The target is a peptidyl-tRNA hydrolase from ecological metagenomes: MTNIGPGKTGVVESDTSPVLYILMRTDLASMNAGKGHAQASHASNAFWKHVSDKYLNHSADVDVLFGEEIEDLVNQWRFETPQGFGTVLVLGVNEIEMRTAVDVADKVGYVSGVVHDPTYPLVDGDFCHFIPLDTCGYIFGDKNDPLLGAVVGNFNLHP

The starting binder is a nanobody, numbered sequentially along its chain: EVQLVESGGGLVQPGGSLRLSCAASGFTISDYSMAWFRQAPGKEREFVAESLFDDLTIYGASVVGRFTMSRDDSKNTVYLQMNSLRAEDTAVYYCAARLGWNLLAGYDYWGQGTLVTVSS

Backbone model:
């Protein structure tokens, strides 16, 4: 965070550090490492679909909250690499933590959502059930924003 | 001219309470996200609380459950009620403001701060 002195008006130029947080559930006994990797991939795709659908066609949609700022931050993020992805951090959460953090992030105006897998495999004895399940969440913002830090700051990196 | 003026700081015993005020002039707080930060000697500035324009309040982990932020639009003032104070709450407390749409660019206005000392 840039040092901003007391008693002065102004935004001091600071580095922005776009980050995609993935809030991966650790309270699902059925979620092994392979399933977790698949769900993280779903979160990345859901994030990109969310951004593409809502923010990257902003010229005609003046109702989008923070549209230009989010588009700029997303562009900074996706141009961190030639393959179009930026920094991703995967955090371990339980279901309540996931839902609360995503709900708060949405109300604040961050790009966020819950990943719904309509066919999540759940093994029960001799049977495999395919159930709809909310497996992880995503929150995108500037890592240097203290508010984003407060939303996700108590979560540990996913093991 | 935009000003944020904090008041209410002072010396208090551990377990005690204080209420800080931040009076704004030159703008209407209803259009802004209002925040409290603190800085203890030798430490980085720490997020304390932010009251967003949609009645949502976010607290830092070190103060959640002990501090309550509120606003009074008729007085153009925000408050920080600090309960169950601890020695580690000793700091200069700063009020800050940003437009709601400016969540990605930091805070536009800062006050001069008010000192809170929690002495055992």
């Amino acid at each position: 965070m840039t040092n901003i002195g007391p008693g002065k008006t102004g935004v001091v130029e600071s580095d922005t550090s776009p980050v995609l947080y993935i809030l991966m559930r650790t309270d699902l006994a059925s979620m092994n490492a392979g399933k977790g990797h698949a769900q993280a991939s779903h979160a990345s795709n859901a994030f990109w679909k969310h951004v593409s659908d809502k923010y990257l066609n902003h010229s005609a949609d003046v109702d989008v909250l923070f549209g230009e700022e989010i588009e700029d931050l997303v562009n900074q993020w996706r141009f961190e690499t030639p393959q179009g992805f930026g920094t991703v951090l995967v955090l371990g959460v339980n279901e309540i933590e996931m839902r609360t953090a995503v709900d708060v992030a949405d109300k604040v105006g961050y790009v966020s959502g819950v990943v719904h897998d309509p066919t999540y495999p759940l093994v029960d004895g001799d049977f495999c059930h395919f159930i709809p399940l909310d497996t992880c969440g995503y929150i995108f913002g500037d890592k240097n924003d203290p508010l984003l830090g407060a939303v996700v700051g108590n979560f540990n990196l996913h093991p | 001219e935009v000003q944020l003026v904090e008041s209410g700081g002072g010396l208090v015993q551990p377990g005690g309470s204080l209420r800080l005020s931040c009076a704004a002039s030159g703008f209407t707080i209803s259009d802004y996200s209002m925040a409290w930060f603190r800085q203890a000697p030798g430490k980085e500035r720490e997020f304390v609380a932010e009251s967003l324009f949609d009645d949502l309040t976010i607290y830092g982990a070190s103060v959640v459950g002990r501090f309550t932020m509120s606003r009074d639009d008729s007085k153009n003032t925000v408050y920080l009620q600090m309960n169950s104070l601890r020695a580690e709450d000793t700091a200069v407390y700063y009020c800050a403001a940003r437009l709601g749409w400016n969540l990605l660019a930091g805070y536009d206005y800062w006050g001069q701060g008010t000192l809170v000392t929690v002495s055992s």

The site is largely nonpolar, with acidic residues alongside. The target's Pro146, Leu147 and Ala150 meet the binder's framework and CDR2, while its Phe66, Glu69, Ile70 and Asp145 meet CDR3, and its Val108 touches both loops. All structures and outcomes here are computed predictions, not measurements. Each mutant is compared with the parent, the best design up to that point.

The L104F, D108N mutant is predicted to bind less strongly. In the parent, CDR3 Leu104 rests against the target's Glu69, Ile70 and Leu73, while Asp108 has no regular partner. The mutant cannot be placed reliably. An aromatic ring may be too bulky beside the Glu69 helix, though the two substitutions are not separated.

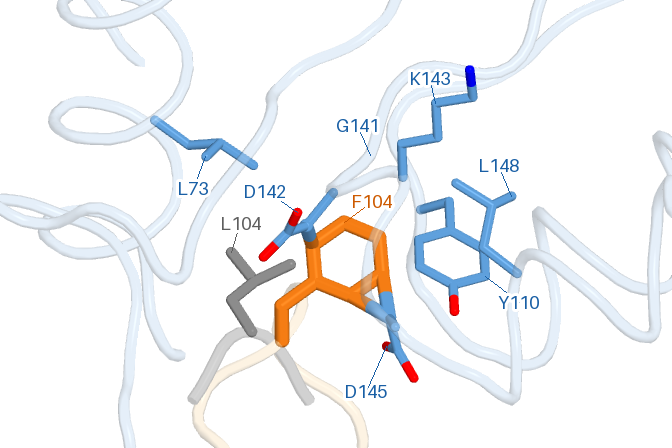
L104F near the target's Leu73, Tyr110 and Asp142, with the old side chain gray, the new one orange and target residues blue. Each close-up shows one of several predicted models, with close polar atoms joined by dashes; some don't hold up in repeat predictions, and the text doesn't count them.

If the binder takes on L103V, its predicted engagement is impaired. Leu103 lies against the target's Phe66 and Val108, and with valine no dependable binding mode emerges. In this version of CDR3, the shorter side chain may fall short of its partners.

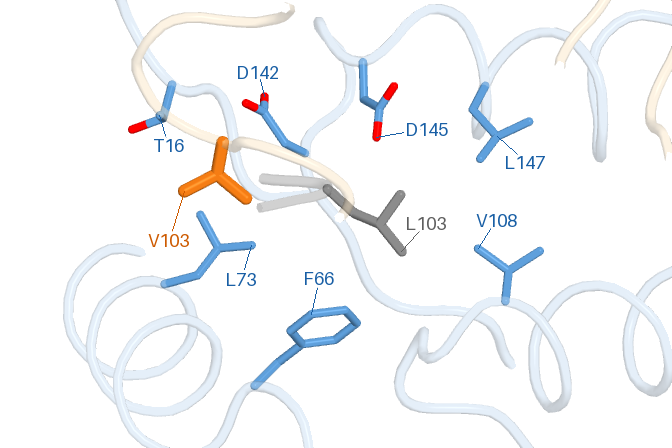
L103V laid onto the parent's pose, near the target's Phe66 and Val108.

For L104T, predicted binding is higher. Threonine gives up the target's Ile70 and Leu73 but meets Thr16 and Glu69, with a backbone hydrogen bond to the latter. The binder shifts, bringing its Phe47 onto the target's Leu147, Leu56 onto Lys107 and Leu103 onto Tyr110. A small polar residue seems to suit the acidic neighbour and let other positions settle. This mutant becomes the parent.

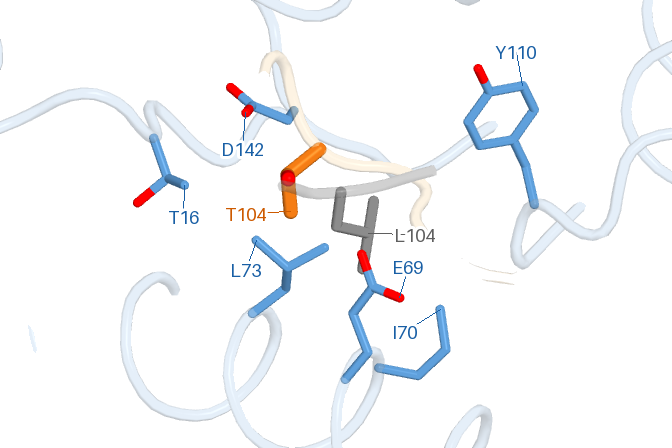
L104T with the target's Thr16, Glu69, Ile70 and Leu73.

With Y59L, R98L, L103V and Y107V, expected binding is sharply down. The parent's Arg98 forms a salt bridge with the target's Asp145, Tyr107 covers Pro146, Leu103 lies across Phe66, Gly109 and Tyr110, and Tyr59 grazes Ala150. The mutant finds no convincing placement. Losing the charge pair is a plausible cause among several.

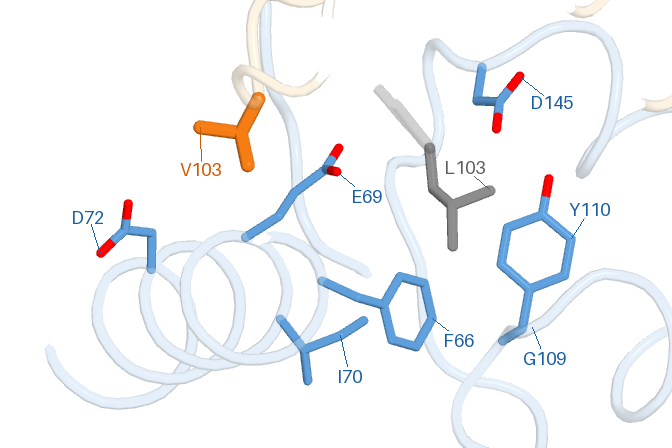
L103V laid onto the parent's pose, near the target's Phe66, Gly109 and Tyr110.

The I58V, W101G mutant has increased modelled affinity. In CDR2, Val58 keeps isoleucine's contact with the target's Leu147 and adds Ala150. In CDR3, Trp101 lay on the target's Leu65 and Phe66, whereas glycine only brushes Phe66. As the pose shifts, the binder's Asn102 moves onto that ring and Thr104 leaves the target's Thr16. Less bulk may allow a better fit, but neither substitution can be credited alone. Both carry forward.

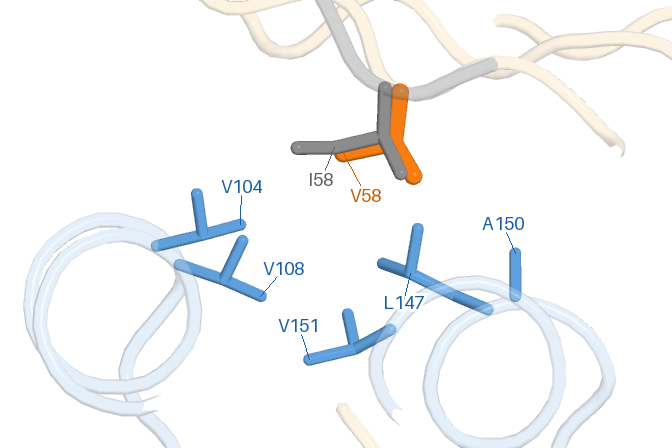
I58V with the target's Leu147, Ala150 and Val151.

The pair A105K and D108M is predicted to reduce affinity. Neither CDR3 position holds the target in the parent. Lys105 merely skims the target's Glu69, without a salt bridge, and Met108 remains unengaged. The binder's Leu103 gains a backbone hydrogen bond to Glu69, but Asn102 leaves Phe66, which may be the greater loss.

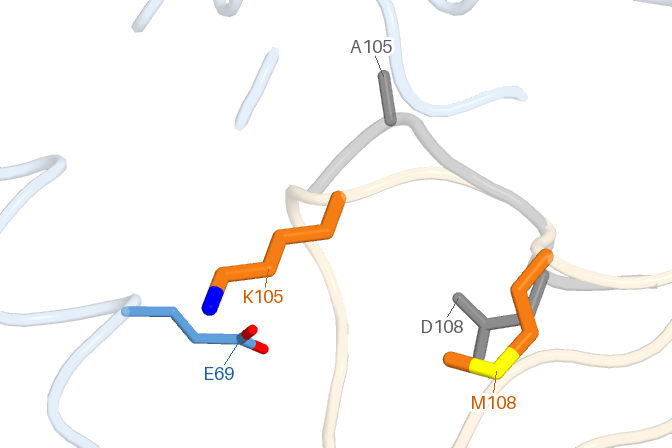
A105K and D108M, with the parent laid onto the new pose and the target's Glu69 drawn.

The D54G, G101A mutant is expected to bind less strongly. CDR2 position 54 has no lasting contact either way, and Ala101 trades glycine's faint touch on the target's Phe66 for one on Glu69. The binder's Leu52 gains Leu147, but Asn102 again loses Phe66. Glycine's backbone freedom may help position its neighbour.

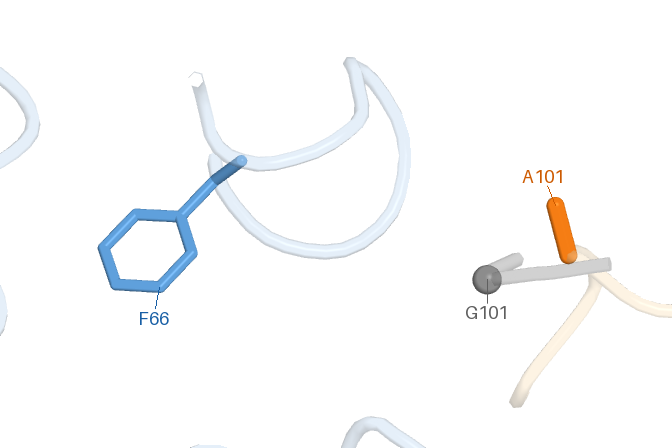
G101A beside the target's Phe66.

If the binder takes on G101Y and N102G, engagement is predicted to suffer. Tyr101 spreads over the target's Phe66, Val108 and Gly109, while Gly102 gives up asparagine's hold on Phe66. The binder's Leu103 loses Val108 and Gly109 and meets Ile70, and its Tyr109 reaches the target's Thr9. The new ring seems to take over surface already covered, so its contacts need not be a gain.

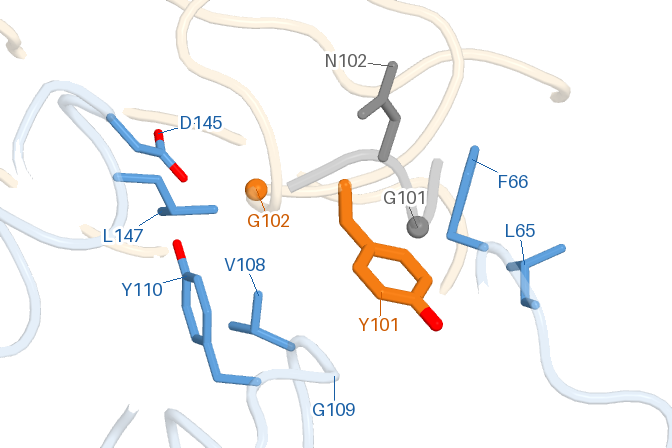
G101Y and N102G with the target's Phe66, Val108 and Gly109.

For E50L with L56V, predicted binding is much lower. In the parent's CDR2, Glu50 leans on the target's Leu147 and Leu56 on Lys107 and Val108. The mutant has no trustworthy pose. Leucine might seem the natural partner for Leu147, and these contacts leave the size of the loss unexplained.

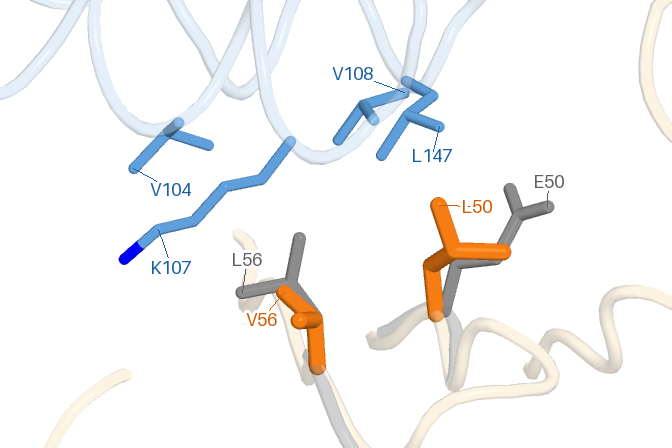
E50L and L56V laid onto the parent's pose, near the target's Lys107, Val108 and Leu147.

With V58I, L103F, A105M and Y107L, computed binding is far down. The parent's Val58 meets the target's Leu147 and Ala150, Leu103 covers Val108 through Tyr110, Tyr107 rests on Pro146, and Ala105 is free. The mutant's placement is uncertain. Crowding at 103 or loss of the ring against proline could each contribute.

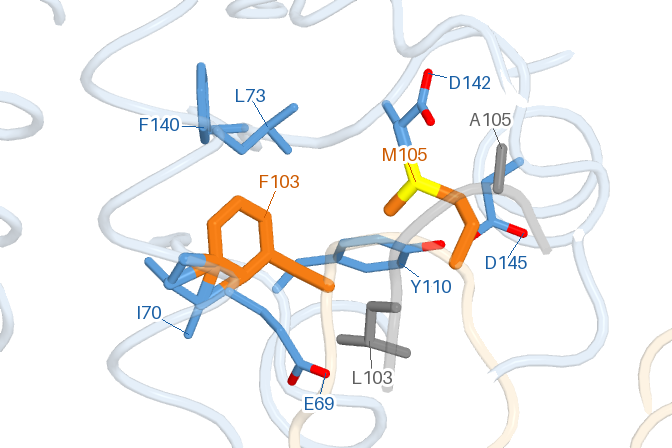
L103F and A105M near the target's Glu69, Ile70 and Tyr110.

The E50D, R98A mutant has greatly decreased modelled affinity. It shortens the side chain that meets the target's Leu147 and removes the cation paired with Asp145, and no reliable complex results. Alanine offers that carboxylate nothing, though the change at 50 may share responsibility.

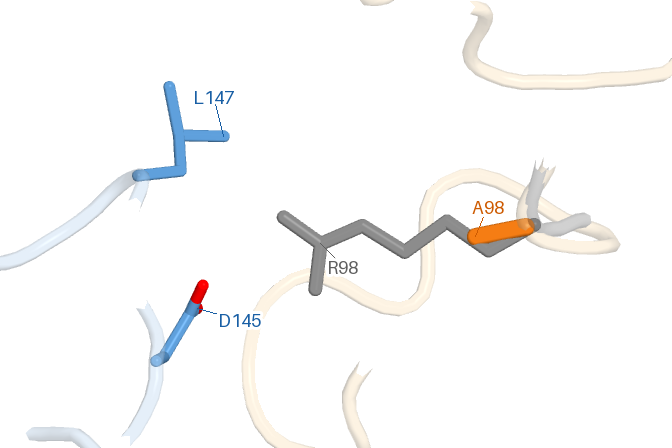
R98A laid onto the parent's pose, near the target's Asp145 and Leu147.

Together, E50S, D54W, Y59M and N102F are predicted to reduce affinity severely. The parent's Glu50 and Asn102 touch the target's Leu147 and Phe66 respectively, while Asp54 and Tyr59 make little or no contact. Phe102 could in principle stack on Phe66, but the model settles on no pose, and the cause cannot be singled out.

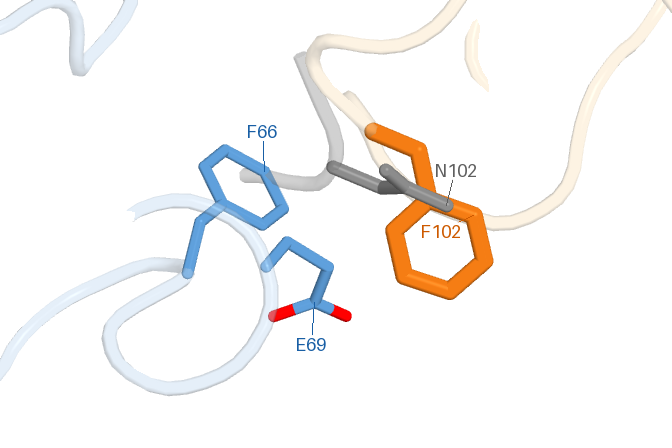
N102F near the target's Phe66 and Glu69.

The R98S, Y107W mutant is expected to bind far less strongly. Serine lacks the charge and reach to pair with the target's Asp145, and tryptophan enlarges the ring beside Pro146. The binding mode becomes uncertain, consistent with a need for precise fit at these adjacent target residues.

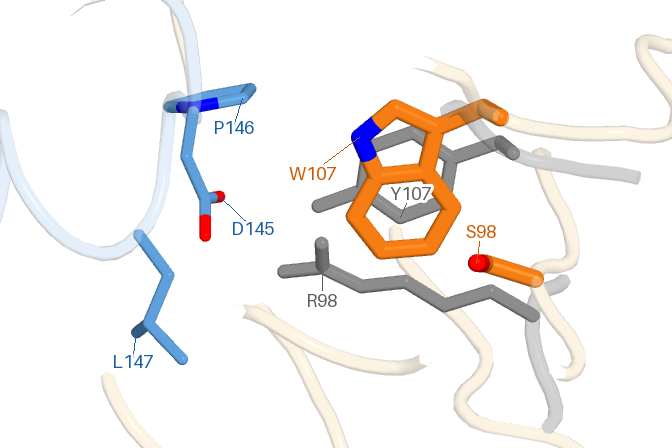
R98S and Y107W with the target's Asp145, Pro146 and Leu147.

If the binder takes on N102D and T104L, predicted engagement is badly impaired. Asn102 rested on the target's Phe66, whereas aspartate sits near the like charge of Glu69. Leu104 keeps threonine's contact with Glu69 and adds Leu73, but the pose shifts and the binder's Leu56 loses Val108. Repulsion is a likely contributor, along with undoing the earlier favorable substitution at 104.

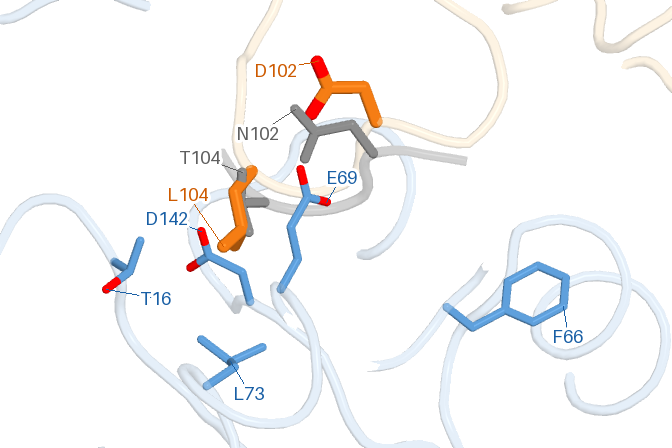
N102D and T104L with the target's Phe66, Glu69 and Leu73.

For G100L, L103V, A105G and G106R, predicted binding is higher. Val103 retains leucine's contacts with the target's Val108, Gly109 and Tyr110 and adds Ile70. The other new residues touch only lightly: Leu100 at Leu65, which glycine also grazed, Gly105 at Asp145 and Pro146, and Arg106 at Met1 and Thr2. In the shifted pose, the binder's Arg98 also meets Leu147, while Leu56 loses Val108. Since L103V alone was unfavorable earlier, valine's fit probably depends on the surrounding loop. All four substitutions carry forward.

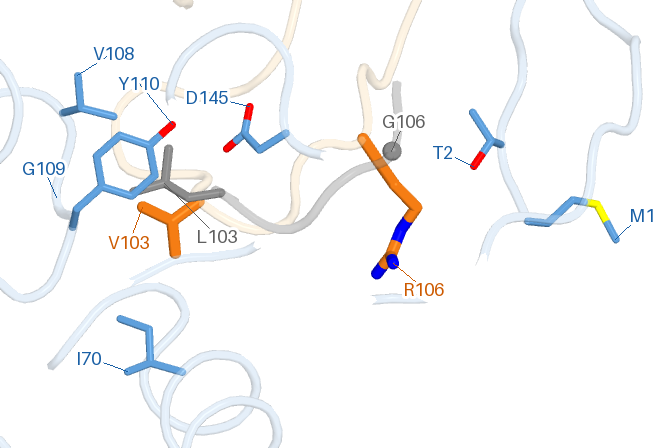
L103V and G106R with the target's Met1, Thr2, Ile70, Val108 and Tyr110.

With L56I, R98V, N102M and V103I, expected binding falls steeply. These substitutions alter the parent's contacts with the target's Lys107, Asp145, Phe66 and the patch around Val108, respectively, and no credible pose remains. Valine at 98 cannot form the salt bridge, but the other changes may matter too.

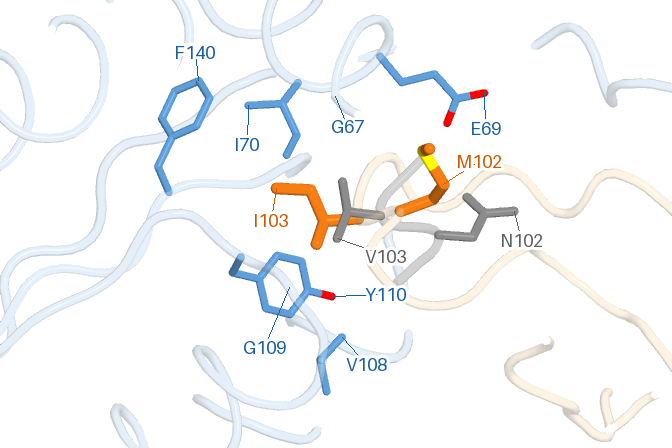
N102M and V103I near the target's Glu69, Ile70 and Tyr110.

The best design combines I58V, G100L, W101G, L103V, L104T, A105G and G106R. It has a confidently modelled interface and is predicted to bind far better than the start: EVQLVESGGGLVQPGGSLRLSCAASGFTISDYSMAWFRQAPGKEREFVAESLFDDLTVYGASVVGRFTMSRDDSKNTVYLQMNSLRAEDTAVYYCAARLLGNVTGRYDYWGQGTLVTVSS

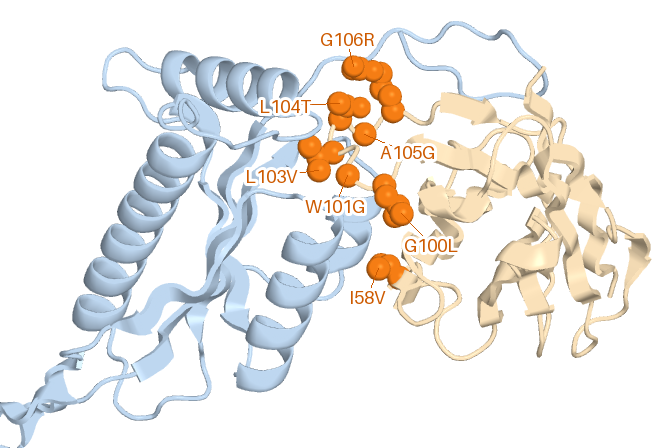
The final complex, target pale blue and binder pale orange, with side chains that differ from the start as orange spheres.

The predictions favor a binder that covers the target's Pro146, Leu147 and Ala150 with nonpolar side chains, here Phe37, Phe47, Val58 and Tyr107, and pairs the target's Asp145 with Arg98. Every mutant replacing the binder's Arg98, Glu50 or Tyr107 fares far worse, although none changes one of them alone. The binder's Leu52 and Leu56 supply aliphatic contact with the target's Val108 and Lys107.

Along CDR3, the predictions favor glycine at 101, neutral Asn102 against the target's Phe66, a compact aliphatic residue at 103 against Ile70 and Val108 through Tyr110, and small, polar Thr104 beside Glu69. Valine at 103 succeeds only in the remodelled loop. They argue against negative charge near the target's Glu69, bulky side chains at binder positions 101 to 104, and new contacts bought by displacing existing ones.